# Designing a minibinder for a Phycisphaerae anti-sigma factor antagonist

The target is an anti-sigma factor antagonist from Phycisphaerae, and the sequence used may be a single domain of it.

Target sequence: MWNPFARKEREQDDAAVGSVEAGSSSRPRGHAEIAEVEHIGATAVITLTVTELTGVEAAERLTELLDQLAAAGSMNFILDVQNVQHMDSACLGTLVKSFRALDSIGGRIALVNADRSVQYLFKLTKLDRVFPICVDVMTALNVIERAATRAAG

The binder is a 65-residue minibinder with two helices.

Starting sequence: SDSRDEMKEIADDLKEEVKKLEKIVEKLASSSSSEEKEEAIEKLIKIINFLRNFRKELEKFLKKD

Co-folded model of the target and the binder:
Amino acid sequence: MWNPFARKEREQDDAAVGSVEAGSSSRPRGHAEIAEVEHIGATAVITLTVTELTGVEAAERLTELLDQLAAAGSMNFILDVQNVQHMDSACLGTLVKSFRALDSIGGRIALVNADRSVQYLFKLTKLDRVFPICVDVMTALNVIERAATRAAG
Amino acid sequence: SDSRDEMKEIADDLKEEVKKLEKIVEKLASSSSSEEKEEAIEKLIKIINFLRNFRKELEKFLKKD
């Protein structure tokens, strides 16, 4: 069913910066947040509010957010990617870095609400072998809970 | 560590996947072309480049650990 040659093309190179300019070249003051965060115990539920996780600024913002949450005591991340249609390799690299940091302390990262293009991206990069892709937050919480119980046992 | 081993395995698998895709591009490029084949070749090249770039990201973490 899924076909990378289908009409929905979202592959991006490192050189692919979407638009050159869209009427304004200045950066807005008071940066738009890339995510909203809710805490459930030691798990941060991170709802990404952007449609694209691409470019150096997005990768830096994502890195800062994940590092801050880990430093504040979050052991697990649930990334709600319901709004995300595209990711580049730098942003995926940020997730790998965060996974390794959490894994070293027994923590986990799961994705939820991924559309088919994001699911395909994770399958293409084989990150679906590392990050559980769950239908919703409750399912992801159960997956994380079972992993923690086995580690404790 | 287990996570380092997993990332190394993923990087190795991506290397093999890129080689497979490159062979497909070579086969398509060597046959009689049409607009549809040219479009397919361009899409494959973009996928190859994305996987190469992501593999480079993985290799950064493997070197630093």

The site is mostly helical, spanning target residues Ser89 to Asp103 and Tyr120 to Val130. It combines nonpolar side chains, including Leu92, Val96, Leu121 and Leu124, with charged ones such as Arg100, Lys126 and Arg129. All structures and effects on binding described here are computed, and none has been tested experimentally.

Each mutant is built on the best design so far and compared with it. Mutations always refer to the binder.

## 1. Leu44Phe

Leu44Phe is a better predicted binder and is carried forward. Position 44, in the second helix, makes no persistent contact with the target as either leucine or phenylalanine, so the contacts do not explain the gain.

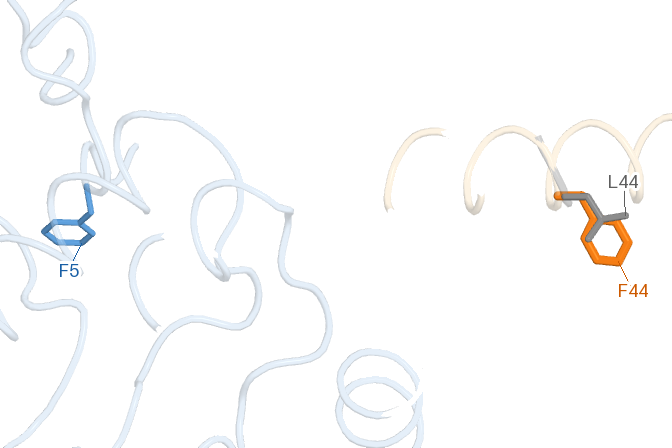
Leu44Phe is shown with the target's Phe5, with the old side chain gray, the new one orange and target residues blue. The close-ups each come from a single predicted structure, whose polar contacts are dashed; only those that persist from model to model count as bonds in the text.

## 2. Leu14His

With Leu14His the modelled interface deteriorates, and the mutation is dropped. Leu14, in the first helix, rests against the target's Thr125 and Lys126, whereas the histidine mutant cannot be placed reliably. A polar ring is probably a poor substitute for leucine against the carbon-rich parts of these residues.

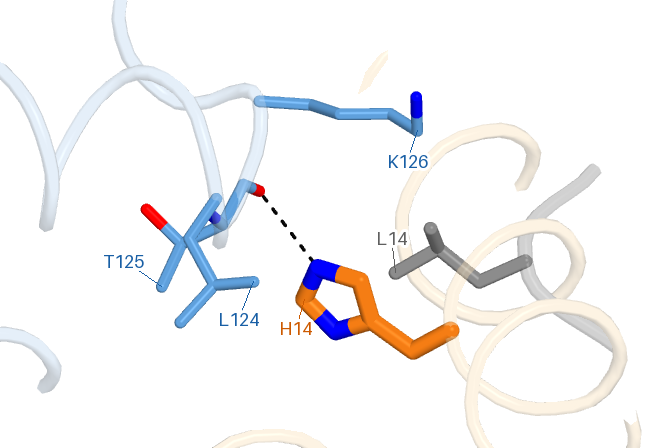
Leu14His is shown with target residues Leu124, Thr125 and Lys126.

## 3. Lys43Asn + Phe50Ile + Glu57Ile

This combination is predicted to be tolerated, with about the same binding, and is not adopted. In the second helix, Phe50 lies against the target's Asp88, Ser89, Leu92, Leu121 and Thr125, while the smaller Ile50 only grazes that area. Conversely, Ile57 settles against the target's Ser89 and Gly93, which Glu57 only brushed. Position 43 stays out of the interface. Contacts are also gained and lost elsewhere, so the changes may offset one another.

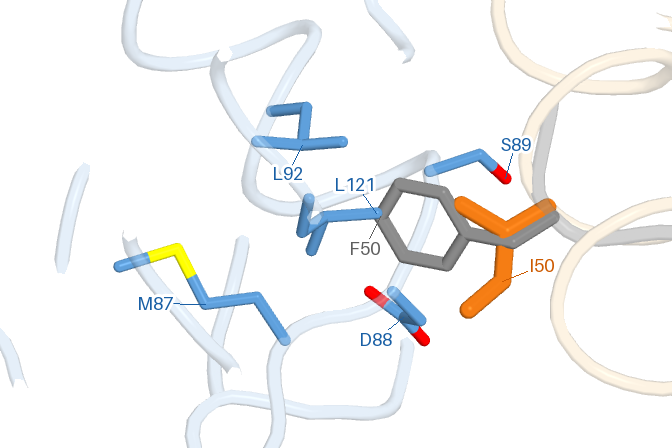
Phe50Ile is shown with target residues Met87, Asp88, Ser89, Leu92 and Leu121, with the old binder laid onto the new pose.

## 4. Ile10Leu + Glu57Gln + Lys64Pro

This mutant is expected to be a much weaker binder and is discarded. Beforehand, Ile10 contacts the target's Lys126, Glu57 skims Ser89 and Gly93, and Lys64 has no lasting partner on the target. Afterwards, no dependable binding arrangement emerges. Proline might disturb the end of the second helix, or leucine might fit poorly at position 10, but their effects cannot be separated.

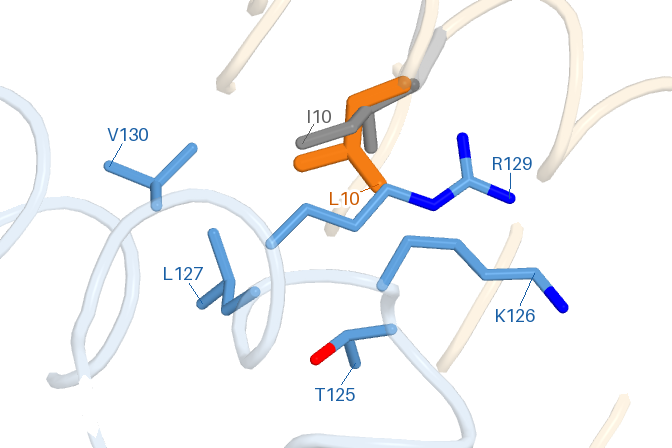
Ile10Leu is shown with target residues Thr125, Lys126, Leu127, Arg129 and Val130, with the mutant laid onto the earlier pose.

## 5. Leu58Met

Leu58Met gives a poorer predicted binder, so leucine stays. Leu58, in the second helix, meets the target's Val96, but with methionine the binder's placement becomes uncertain. Both side chains are nonpolar, which suggests that shape matters here.

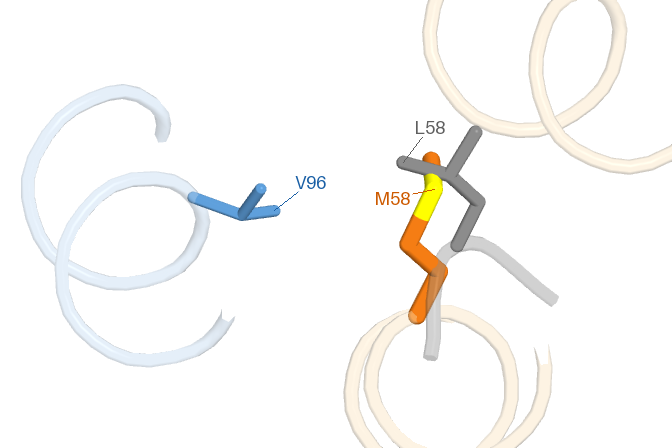
Leu58Met is shown with the target's Val96.

## 6. Ser3Leu + Ile47Ala + Phe61Ile

The modelled interface improves with these mutations, and all three are kept. Near the start of the first helix, Ser3 contacted the target's Phe99 and hydrogen-bonded to Asp103. Leu3 gives up that bond but covers more surface, adding Arg100 and Val130.

Ile61 retains the contacts of Phe61 with the target's Val96 and Arg100, adds Gly93 and Lys97, and forms a backbone hydrogen bond with Arg100. The binder's Asp65 also gains a salt bridge to Arg100, while Ala47 loses the contact that Ile47 made with the target's Leu124. Broader nonpolar packing plausibly outweighs the losses, though no single mutation can be credited.

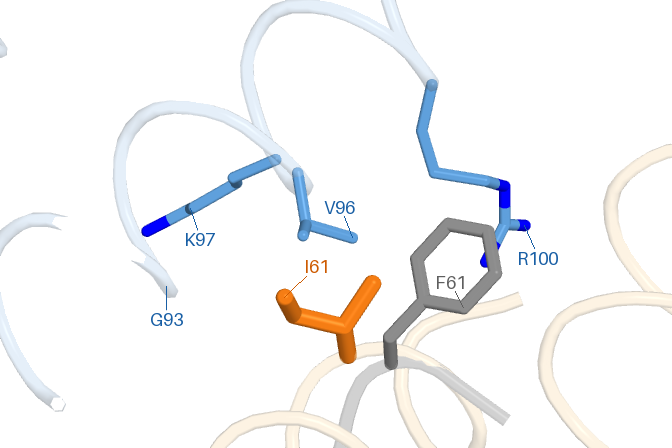
Phe61Ile is shown with target residues Gly93, Val96, Lys97 and Arg100.

## 7. Phe50Asn

Phe50Asn is predicted to be severely damaging and is rejected. The phenyl ring covers a patch that includes the target's Leu92, Leu121 and Thr125, and the asparagine mutant has no well-defined position on the target. A small polar amide is probably ill suited to this largely hydrophobic surface.

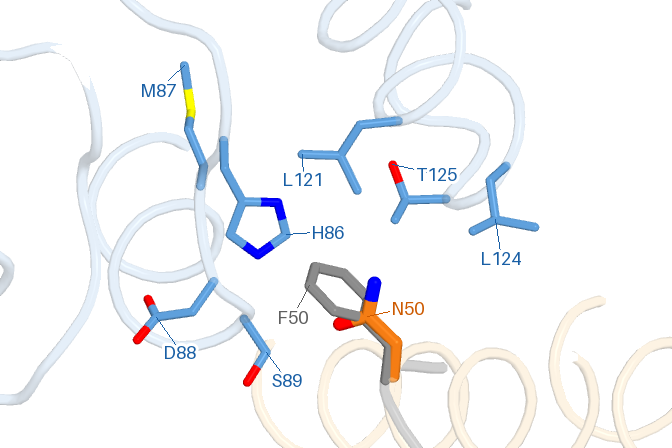
Phe50Asn is shown with target residues His86 to Ser89, Leu121, Leu124 and Thr125, with the mutant laid onto the earlier pose.

## 8. Leu58Ile

Leu58Ile is expected to be a weaker binder and is set aside. Isoleucine still reaches the target's Val96, but the binder's Leu3 loses touch with Val130. Branching closer to the backbone may alter how the helices sit. As with methionine, hydrophobicity alone appears insufficient at position 58.

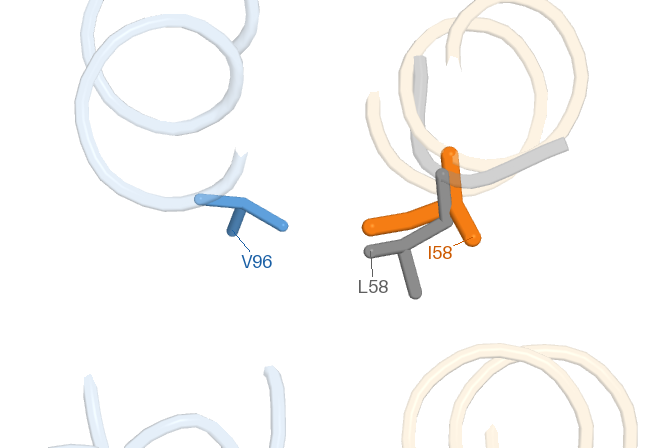
Leu58Ile is shown with the target's Val96.

## 9. Ile10Asn + Phe54Trp

The modelled interface deteriorates sharply for this pair, and neither mutation is retained. Ile10 lies along the target's Lys126 and Arg129, and Phe54 sits among Leu92, Val96, Thr125 and Leu127. The mutant yields no trustworthy complex. Tryptophan may be too bulky for that pocket, asparagine may be too polar for position 10, or both may contribute.

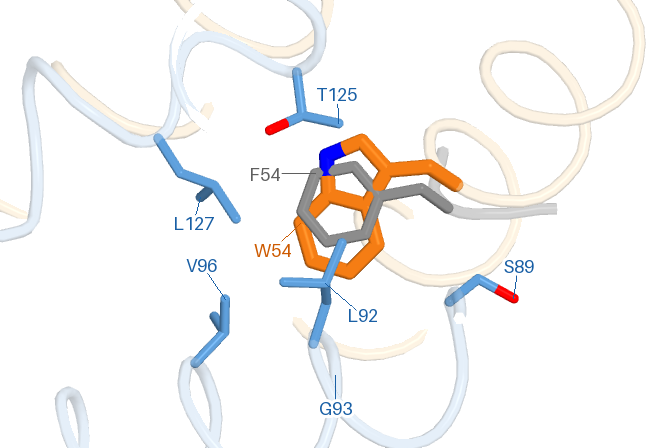
Phe54Trp is shown with target residues Ser89, Leu92, Gly93, Val96, Thr125 and Leu127.

## 10. Leu51Glu

Leu51Glu is a far poorer predicted binder and is not taken further. Leu51, in the second helix, leans on the target's Leu124 and Thr125. With glutamate the binder cannot be positioned reliably, probably because burying a charge against these uncharged residues is costly.

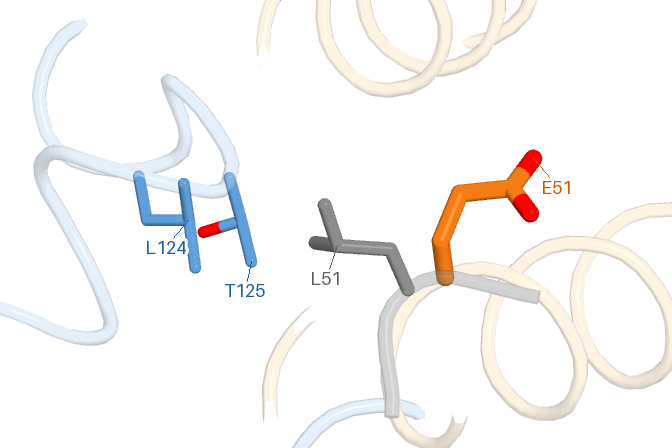
Leu51Glu is shown with target residues Leu124 and Thr125.

## 11. Glu6Trp + Phe50His + Asp65Gln

Together, these mutations are predicted to be highly damaging, leaving the best design so far unchanged. Glu6 had only glancing contact with the target's Arg129 and Val130, Phe50 covered the Leu92 and Leu121 patch, and Asp65 formed a salt bridge with Arg100. How the mutant would sit is unclear. A polar ring at position 50 could repeat the difficulty seen with asparagine, but the added bulk at 6 and lost charge at 65 may also matter.

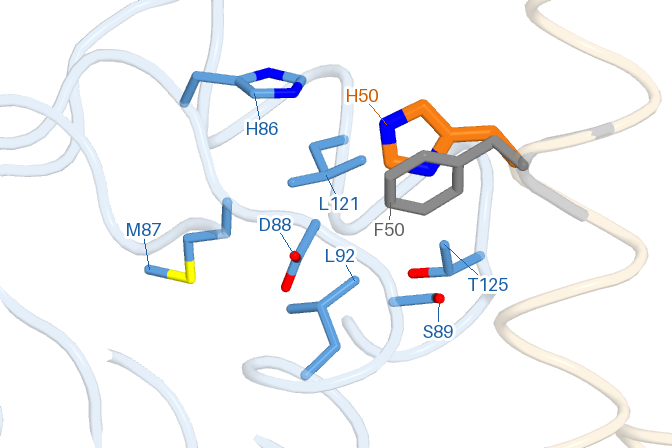
Phe50His is shown with target residues His86 to Ser89, Leu92, Leu121 and Thr125, with the mutant laid onto the earlier pose.

## 12. Asp13Glu

Asp13Glu is expected to be a stronger binder and becomes the best design so far. Both acids, in the first helix, form a salt bridge with the target's Arg129, but glutamate also lies against Lys126. Its extra methylene probably provides the reach to do both. The gain comes despite the binder's Met7 losing contact with the target's Arg100.

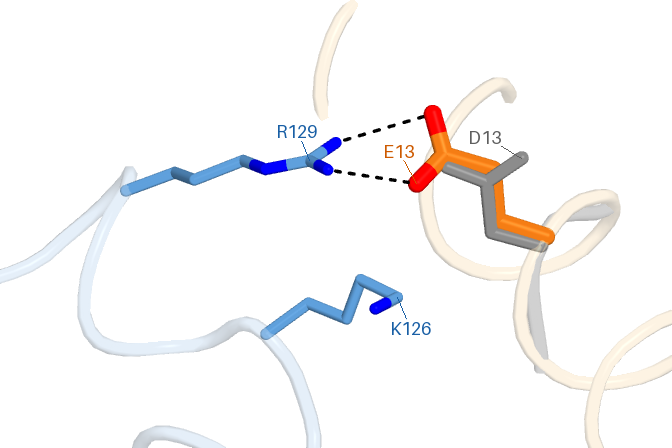
Asp13Glu is shown with target residues Lys126 and Arg129.

## 13. Glu57Asp + Leu58Gln

This pair makes a much poorer predicted binder and is dropped. Glu57 had rested on the target's Ser89 and Ala90, and Leu58 on Val96, but the mutant has no convincing placement. Glutamine brings a polar group to a position where even nonpolar replacements fared worse. Aspartate, shorter and less favorable in helices than glutamate, may add to the loss.

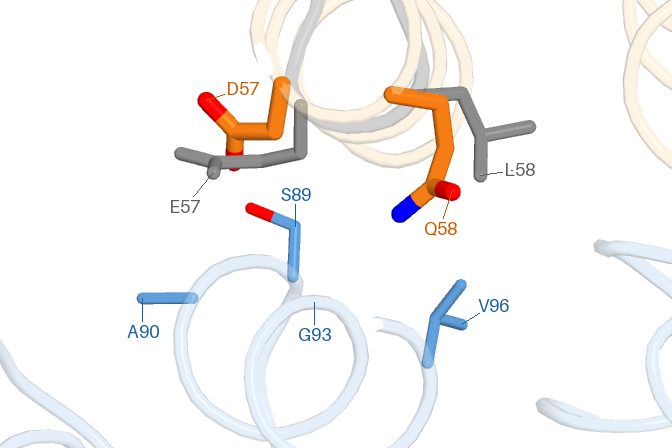
Glu57Asp + Leu58Gln is shown with target residues Ser89, Ala90, Gly93 and Val96.

## 14. Leu3Gln + Phe50Leu + Leu58Arg

With this set the modelled interface deteriorates greatly, and the mutant is discarded. Leu3 had spanned the target's Phe99, Arg100, Asp103 and Val130, Phe50 the patch around Leu121, and Leu58 had met Val96. No reliable complex replaces that arrangement. Polar or charged groups at positions 3 and 58 could account for the loss, so this says little about leucine at 50.

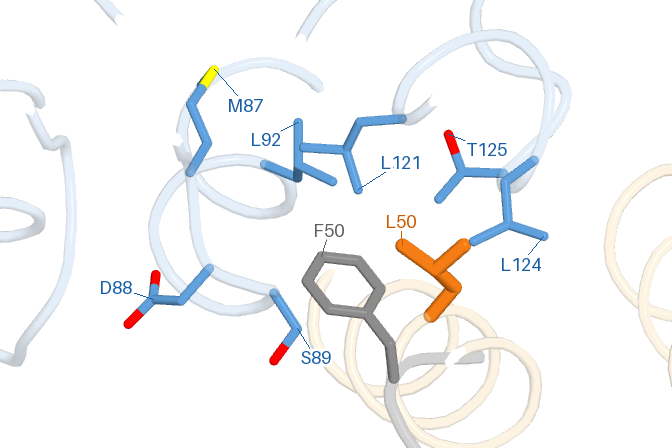
Phe50Leu is shown with target residues Met87 to Ser89, Leu92, Leu121, Leu124 and Thr125, with the mutant laid onto the earlier pose.

## 15. Met7Leu

Met7Leu is predicted to be advantageous and is adopted. Either side chain contacts the target's Val96 from the first helix, but the binder shifts on the target. The less flexible leucine may suit the new position, although the contacts alone do not explain the gain.

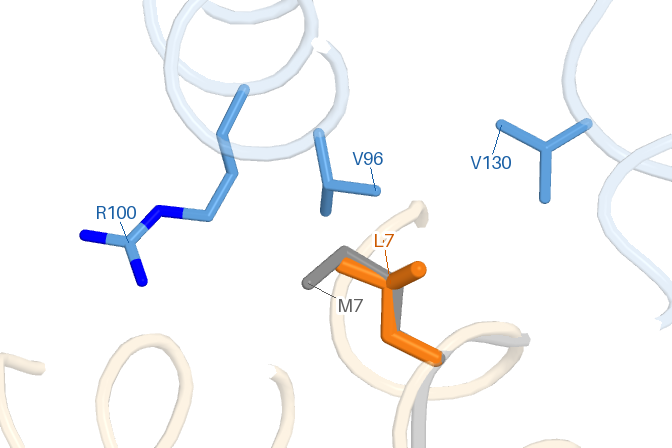
Met7Leu is shown with target residues Val96, Arg100 and Val130, with the old binder laid onto the new pose.

## 16. Glu6Ile + Phe50Ile

This double mutant is a better predicted binder, and both mutations are kept. The binder shifts again. Ile6 only brushes the target's Val130, whereas Glu6 also grazed Arg129. Ile50 keeps the contact with the target's Leu121, trades Asp88, Leu92 and Thr125 for Leu124, and makes a backbone hydrogen bond with Ser89. The binder's Phe54 also gains a backbone hydrogen bond with Ser89, and Ala47 now reaches Leu124.

A smaller nonpolar residue at 50 may let the second helix settle differently. However, Phe50Ile brought no net gain with other partners in mutant 3, and its effect cannot be separated from that of Glu6Ile.

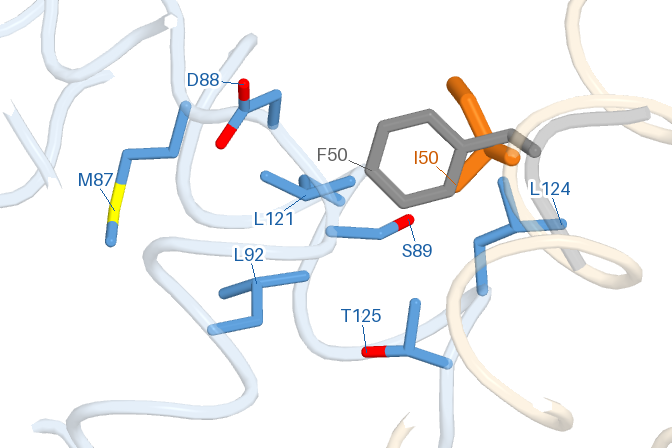
Phe50Ile is shown with target residues Met87 to Ser89, Leu92, Leu121, Leu124 and Thr125.

## The final design

Mutant 16 is the best design overall. It is a far better predicted binder than the starting design, and its interface is modelled with confidence. It carries Ser3Leu + Glu6Ile + Met7Leu + Asp13Glu + Leu44Phe + Ile47Ala + Phe50Ile + Phe61Ile.

Final sequence: SDLRDILKEIADELKEEVKKLEKIVEKLASSSSSEEKEEAIEKFIKAINILRNFRKELEKILKKD

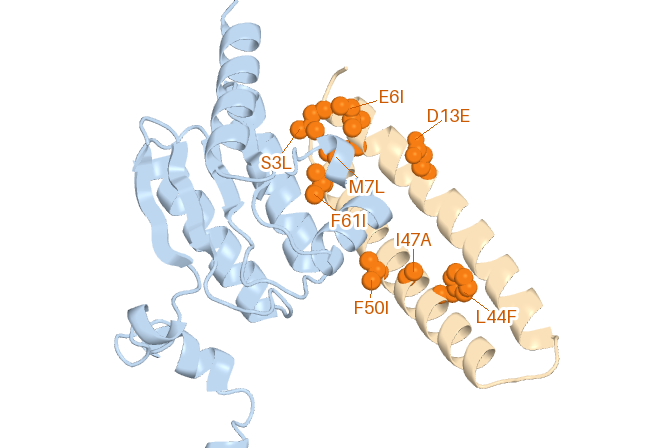
The final complex is shown with the target pale blue, the binder pale orange and side chains that differ from the start as orange spheres.

## What the target wants from a binder

The predictions favor a nonpolar face spread across both binder helices. Leu7, Leu58 and Ile61 gather around the target's Val96, and Phe54 fills the space between Leu92, Val96, Thr125 and Leu127. Binder residues Leu14, Ile50 and Leu51 cover the target's Leu121, Leu124 and Thr125. Shape matters, with leucine preferred over methionine at positions 7 and 58, and over isoleucine at 58.

At the edges, the models favor glutamate at binder position 13, pairing with the target's Arg129. The binder's Leu3 lies against the target's Phe99, Arg100 and Asp103, and its Ile10 against Lys126, though neither position was tested alone.

The clearest substitutions to avoid are polar or charged ones on the packing face: histidine at 14, asparagine at 50 and glutamate at 51 each weaken predicted binding on their own. Tryptophan at 54 and polar or charged residues at 3, 10 and 58 are also suspect, but appear only in combinations.